The target is an ABM domain-containing protein from Sordariales, and the sequence shown may be only one domain of it. ABM domains take their name from antibiotic biosynthesis monooxygenases.

Target sequence: MTVNILAIFTPKPDRVARLEELARECAAHVKDNEPGTLKYQWFKTGTKEQPKIVVYADKDALNAHAVGPKLKWLLEVEKKEQNLAAPLEILPLEQIAGFASRDGAKI

The binder is a nanobody, a single antibody domain that usually reaches its target through three loops, CDR1 to CDR3. Its residues are numbered sequentially along the chain.

Starting binder sequence: EVQLVESGGGLVEAGGSLRLSCVASGLVKNIETMAWFRQVPGQEREFVSHIRWNEGSTYYADSVKGRFTISRDNAKNAMYLQMNELKPDDTAVYYCAAVHYKIIGEPPPALLQFWGQGTQVTVSS

The predicted pose of the binder on its target:
């Protein structure tokens, strides 16, 4: 069974760049080391005063960690660095419709 | 870091009521969400309900809406589950769980960081 997760980070305005660094490290690790994660995308949104960083991920539920070891690592970093202005929000998602890529299409 | 102890399980006839308690200890000030899950042997843990620790917002699985009520007492570091109109299908081991982040909607069990030992609820007939 695949679990789909949206995580919403609310960094302090002066900590957005730090969160971007952490996101890049997570993305590199997941790409190289987590073949069971097929979709893993980080996005920046919001305003300068209310910035948001959002990640979408799928995970194989059989690993007992829908969020994976990098989320655990991010929580440990937050305990040390206190980069967030509000607690991390996690939204489990149920897929309704859509697609990830098109067969044979290289756009 | 966080220890969770459930109590209040037991045997009850269909249509009856039970009230479960969960007491948290250790590093409790960082808890953002507490939840109830349940498990029938041979099946995965099933979400029942969660509550936001600070503001008290609640969320319920469809199968228990209107029959179960989650609540908390922040002074006692305790969470409760009032279970009314119990059905044989509610028979399970009930687990208390907690996390340091906000959960919106129905989480899979893998999102929870801390778990209690469980308390058995058996609904006869």

In the starting design, CDR3 does most of the work. It lies along a target segment running from P87 in a loop to P92 in a strand. The backbones of binder residues K102 and I104 hydrogen-bond with the target backbone there, K102 with L88 and I90, and I104 with I90. Around this pairing, the binder's Y101 covers the target's L75, L88 and I90, and its L111 rests against I5, A66, I90 and P92. P108 meets P92, A110 sits over H65 and A66, and from CDR1, E32 leans on P87. Structures and outcomes alike are computed: every change in binding described here is a prediction, not a measurement. The design that each step starts from is called the reference.

The first step makes three mutations, V28T in CDR1, E55D in CDR2 and A110Q in CDR3. V28 and E55 have no lasting contact with the target, while A110 sits over the target's H65 and A66. Predicted affinity is essentially unchanged, so the reference stays as it is. T28 and D55 still make no lasting contact, and Q110 now reaches the target's V3 instead of H65 and A66. One contact seems to have been traded for another, with no clear net gain.

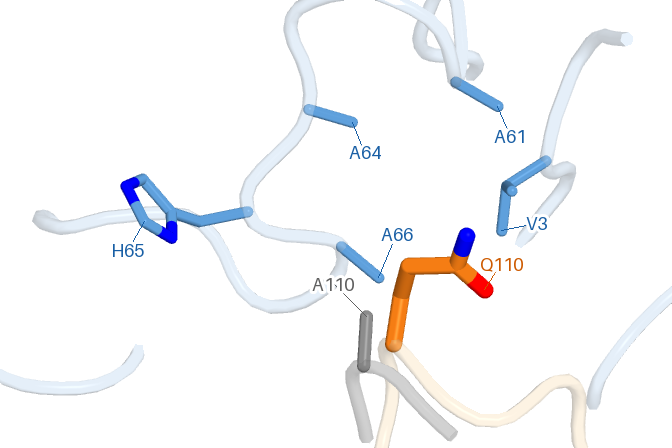
The A110Q mutation near target residues V3, A64, H65 and A66, with the old side chain in gray, the new one in orange and the target in blue. Here and below, any dashes link polar atoms that lie close in one sampled model; the text goes by what most predictions agree on, which may be fewer bonds.

The second step combines E32F, Y101D and A110Y. E32 touches the target's P87, Y101 covers L75, L88 and I90, and A110 sits over H65 and A66. The trio comes out behind in the prediction, and the reference is kept. The model no longer settles on a dependable placement, so the new contacts cannot be read. A plausible contributor is D101, which puts a small, charged side chain where a large aromatic one had covered greasy target residues, but the three mutations cannot be separated.

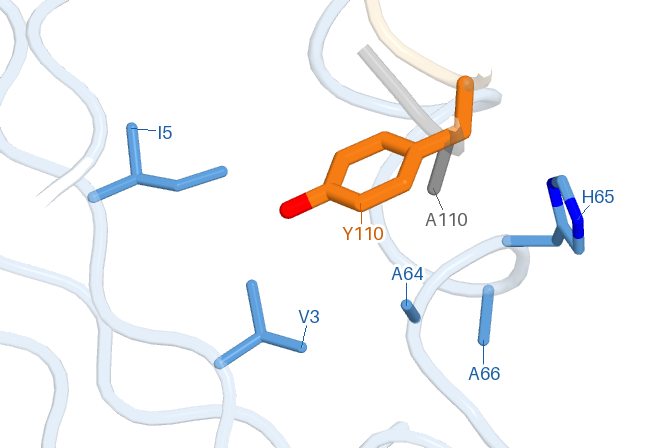
The A110Y mutation near target residues V3, I5, A64, H65 and A66.

The third step makes E32Q, K102I and I104L. E32 touches the target's P87. K102 lies against P87 and E89, I104 against E89 and L91, and both hold backbone hydrogen bonds to the strand. Together the mutations are computed to be favorable, and all three pass into the reference. Q32, I102 and L104 keep the contacts of the residues they replace, backbone bonds included. Nearby, I103 gains the target's P92, while Y101 loses L75 and A110 loses H65 and A66. The contact list alone does not explain the gain; one possible factor is that uncharged side chains at 32 and 102 suit the nonpolar P87 better.

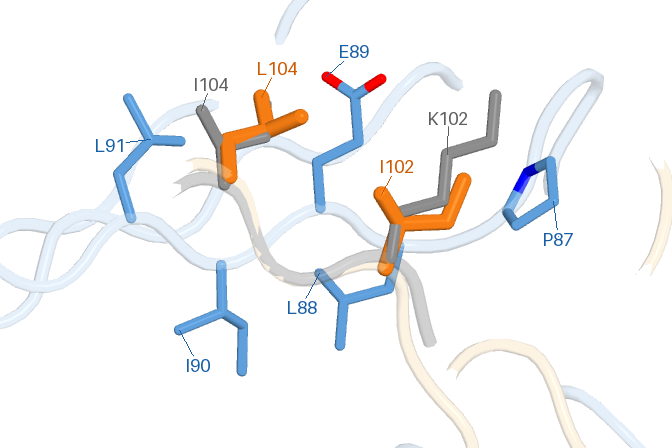
The K102I and I104L mutations beside target residues P87, L88, E89, I90 and L91.

The fourth step pairs P107A with L112F, both in CDR3. P107 only grazes the target's P92, and L112 has no lasting contact. The prediction registers no real difference, and the reference stands. A107 still grazes P92, F112 still finds no lasting partner, and the neighboring L111 loses its contact with the target's I5. Side chains that contribute so little before and after would be expected to matter little.

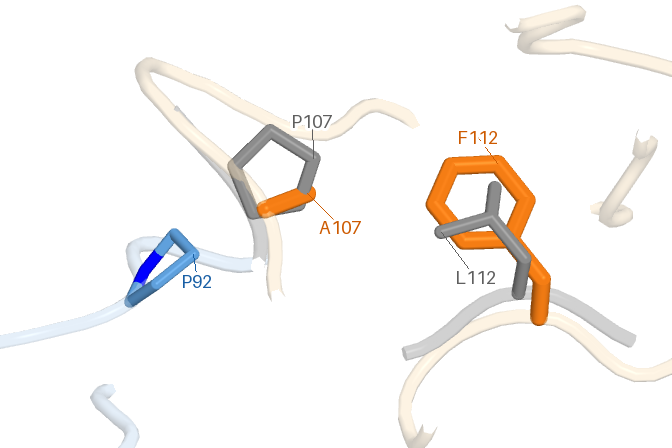
The P107A and L112F mutations near target residue P92.

The fifth step makes L104M and Q113W. L104 lies against the target's E89 and L91, with its backbone bonded to I90, while Q113 lightly touches V67 and L75. Predicted affinity falls sharply, and neither mutation is kept. With no reliable placement for the variant, its contacts remain unknown. The much larger tryptophan may not fit where glutamine made only light contact, though the methionine could equally share the blame.

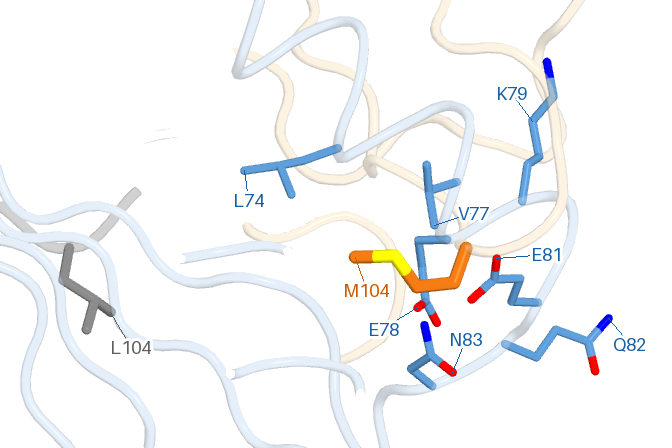
The L104M mutation laid onto the earlier design's pose, with target residues L74, V77, E78, K79, E81, Q82 and N83 drawn.

The sixth step brings together R52H in CDR2 with I103R and P107A in CDR3. R52 has no lasting contact, I103 lies against the target's P92, and P107 grazes the same proline. The combination is computed to be strongly unfavorable, so the reference does not change. The interface is no longer modelled with any certainty. The likeliest reason is I103R, which would set a charged side chain against a nonpolar proline.

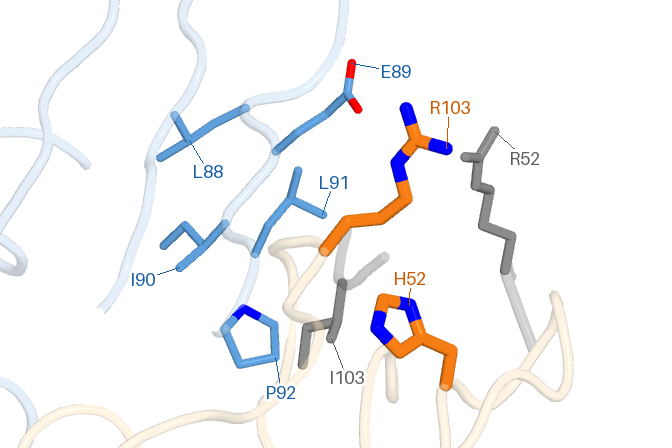
The R52H and I103R mutations, with target residues L88, E89, I90, L91 and P92 drawn.

The seventh step makes I102V, P107I and L111Y. I102 lies against the target's P87 and E89 and bonds through its backbone to L88 and I90. P107 grazes P92, and L111 rests on I5, I90 and P92. This set falls behind the reference in the prediction and is dropped. The variant's position on the target is uncertain, so there are no new contacts to compare. Valine is smaller than isoleucine and tyrosine bulkier than leucine, so either could disturb the fit, but the step does not show which one does.

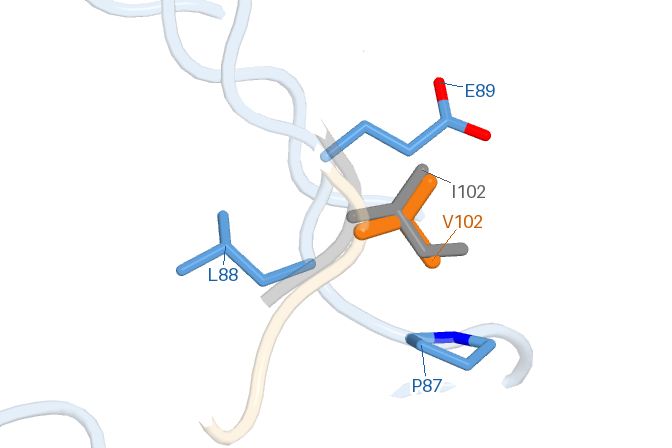
The I102V mutation beside target residues P87, L88 and E89.

The eighth step tries Q32N with I102L. Q32 touches the target's P87; I102 lies against P87 and E89, with its backbone bonds to L88 and I90. Predicted affinity drops, and the reference keeps Q32 and I102. This time the contacts can be read: L102 retains everything I102 had, whereas N32 only brushes P87. Asparagine's shorter side chain offers a simple explanation, although a subtler cost from leucine's different shape is not excluded.

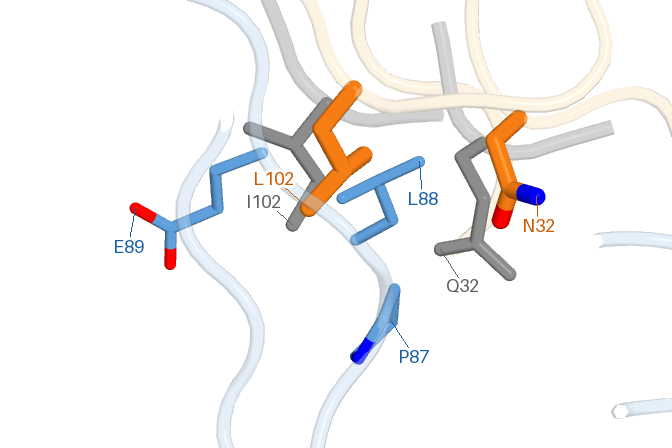
The Q32N and I102L mutations beside target residues P87, L88 and E89.

The ninth step joins S57R in CDR2 to A110Q in CDR3. S57 has no lasting contact, and A110, in the present reference, only lightly touches the target's A64 and A66. The pair comes out ahead in the prediction, so R57 and Q110 join the reference. R57 still makes no lasting contact, and Q110 makes light ones with A66 and V67. These contacts do not account for the improvement, and it cannot be assigned to either mutation.

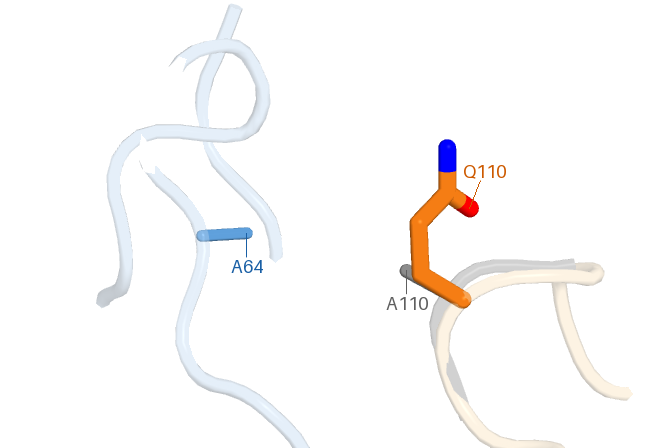
The A110Q mutation near target residue A64.

The tenth step makes P108I, L112F and Q113A. P108 rests against the target's P92, L112 has no lasting contact, and Q113 lies against V67. Predicted affinity rises, and all three mutations are carried forward. I108 now sits against the target's V3, F112 lightly touches A66, and A113 gives up the contact with V67. Added nonpolar surface at 108 and 112 may outweigh that loss, but only the combined effect is known.

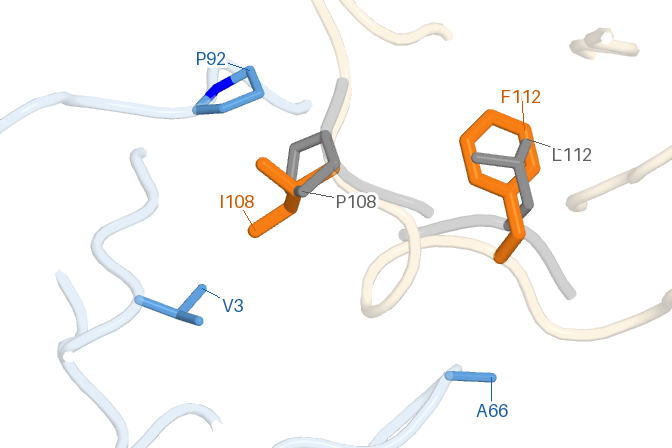
The P108I and L112F mutations near target residues V3, A66 and P92.

The eleventh step swaps two similar side chains, I103L and L111I. I103 lightly touches the target's I90 and P92, and L111 rests firmly on the same two residues. Small as the swaps look, they come out far behind in the prediction, and the reference is retained. The model gives no trustworthy arrangement for the variant. Leucine and isoleucine are equally greasy but branch differently, so shape rather than polarity is the likelier issue.

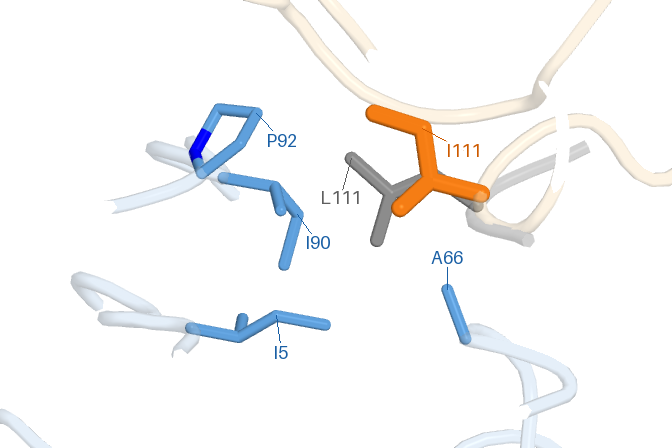
The L111I mutation near target residues I5, A66, I90 and P92.

The twelfth step combines I102V, L104T and Q110N. I102 lies against the target's P87 and E89, and L104 against E89 and L91, both with backbone bonds to the strand. Q110 has a backbone hydrogen bond with A66. Predicted affinity suffers a large loss, leaving the reference untouched. V102 keeps its backbone bonds and E89 but loses P87. T104 keeps its backbone bond and gains a hydrogen bond to E89, but loses L91. N110 loses its backbone bond and makes only light contacts from A61 to V67. Less nonpolar contact along the strand probably contributes, and the new hydrogen bond does not make up for the losses.

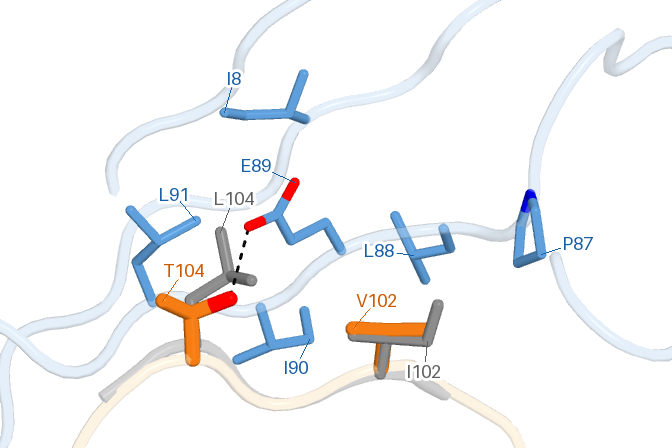
The I102V and L104T mutations along target residues I8, P87, L88, E89, I90 and L91.

The thirteenth step makes Y101R and L111I. Y101 now covers the target's V67, L75, L88 and I90, and L111 rests on I90 and P92. The pair is computed to be highly unfavorable, and the reference holds. The new interface cannot be placed with assurance. Arginine would bring a positive charge to a nonpolar patch that tyrosine's ring had covered, a probable cost on top of whatever L111I contributes.

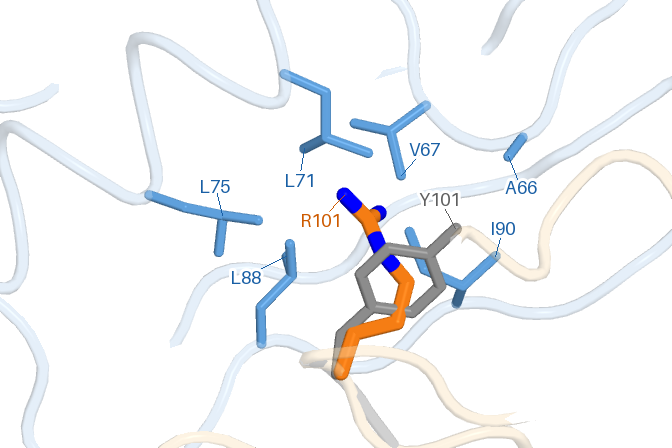
The Y101R mutation laid onto the earlier design's pose, near target residues A66, V67, L71, L75, L88 and I90.

The fourteenth step makes I102K, L104P and Q110G. I102 and L104 line the target strand through both side chains and backbones, and Q110 has its backbone bond with the target's A66. The variant ranks far below the reference in predicted affinity and is set aside. Its contacts cannot be determined. Proline lacks the backbone N–H available to other residues, so L104P may well disturb the pairing with the strand, while I102K restores a charge beside P87.

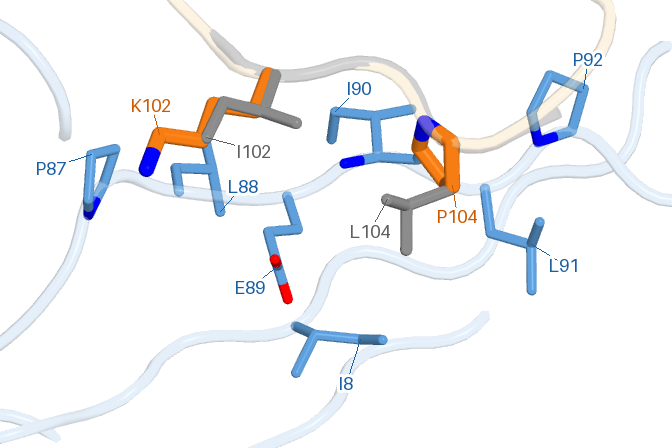
The I102K and L104P mutations laid onto the earlier design's pose, along target residues I8, P87, L88, E89, I90, L91 and P92.

The fifteenth step makes N30S in CDR1 with H100F and P107A in CDR3. N30 lightly touches the target's K79, H100 lightly touches L75, and P107 has no lasting contact in this reference. Here the prediction is favorable, and S30, F100 and A107 enter the reference. S30 loses the touch on K79, F100 keeps the light contact with L75, and A107 remains without a partner. Elsewhere, Q110 gains the target's V3. A more nonpolar aromatic ring beside L75 may help, but the changes in contact are too small to settle the matter.

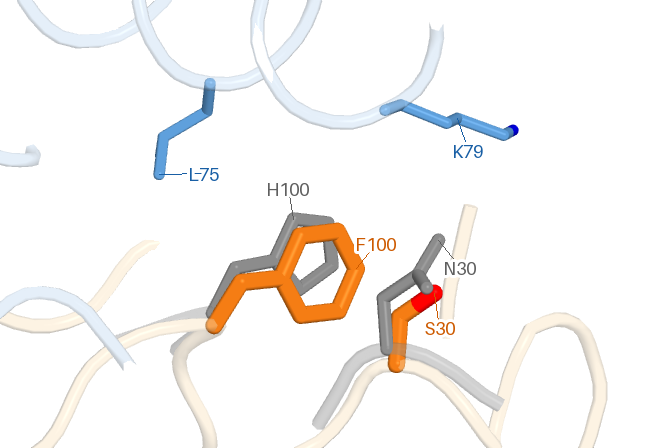
The N30S and H100F mutations near target residues L75 and K79.

The sixteenth step makes F100L and I103S. F100 lightly touches the target's L75, and I103 lightly touches I90 and P92. Predicted affinity falls steeply, and the reference remains in place. L100 keeps the light contact with L75, but S103 retains only a faint one with I90 and loses P92. L111 also shifts, gaining the target's I5 and losing I90. Serine is smaller and more polar than isoleucine, which probably weakens the fit against these nonpolar residues.

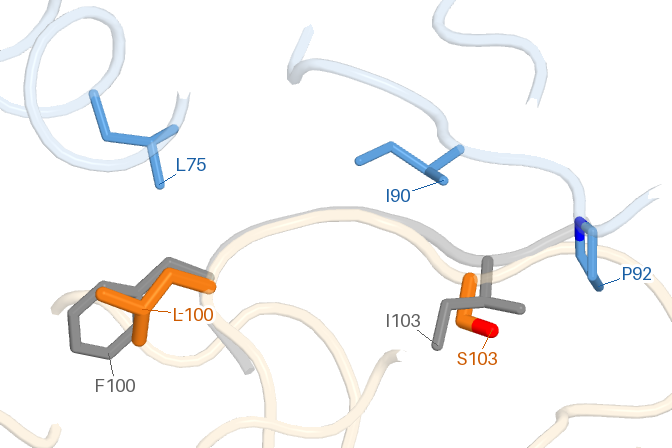
The F100L and I103S mutations near target residues L75, I90 and P92.

The best design overall is therefore the one formed at the fifteenth step, predicted to bind far better than the starting design. It carries N30S, E32Q, S57R, H100F, K102I, I104L, P107A, P108I, A110Q, L112F and Q113A.

Final binder sequence: EVQLVESGGGLVEAGGSLRLSCVASGLVKSIQTMAWFRQVPGQEREFVSHIRWNEGRTYYADSVKGRFTISRDNAKNAMYLQMNELKPDDTAVYYCAAVFYIILGEAIPQLFAFWGQGTQVTVSS

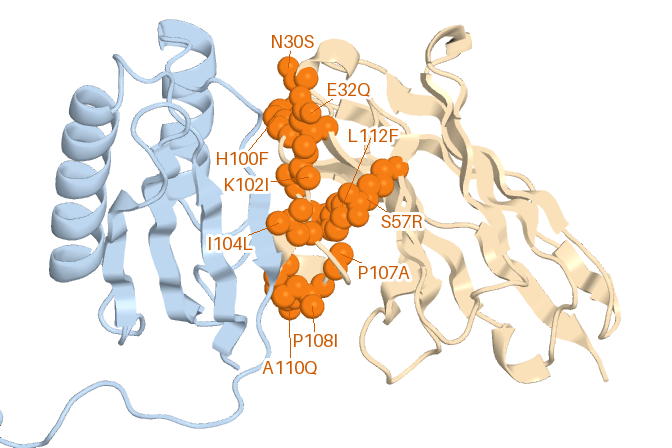
The whole final complex, with the target in pale blue, the binder in pale orange and the side chains that differ from the start shown as orange spheres.

What the predictions favor for this target is a CDR3 that pairs with the strand around I90 and surrounds that pairing with well-fitted, mostly nonpolar side chains. Position 102 is best served by isoleucine, against the target's P87 and E89; sets containing valine, leucine or a return to lysine all fare worse. Position 104 favors leucine, against E89 and L91, while sets with methionine, threonine or proline fall far behind. At 101, a large aromatic side chain suits the nonpolar patch of L71, L75, L88 and I90, and charged replacements are best avoided. At 111, leucine covers I90 and P92, and neither tyrosine nor isoleucine appears in a successful set. Isoleucine is also the safest choice at 103, even though its contacts are light.

Around this core, glutamine at 32 suits P87, with asparagine apparently too short. Isoleucine at 108 meets V3 and P92. Glutamine at 110 reaches M1, V3 and A64 while its backbone bonds with A66, although the same mutation made no clear difference in its first combination. Position 107 tolerates alanine, with little contact to lose. Because every step changes several residues at once, these are preferences rather than proven single effects. The broader pattern is firmer: the predictions favor keeping the backbone pairing and the close nonpolar fit around it, and they warn against placing charge, small polar groups or proline in that core.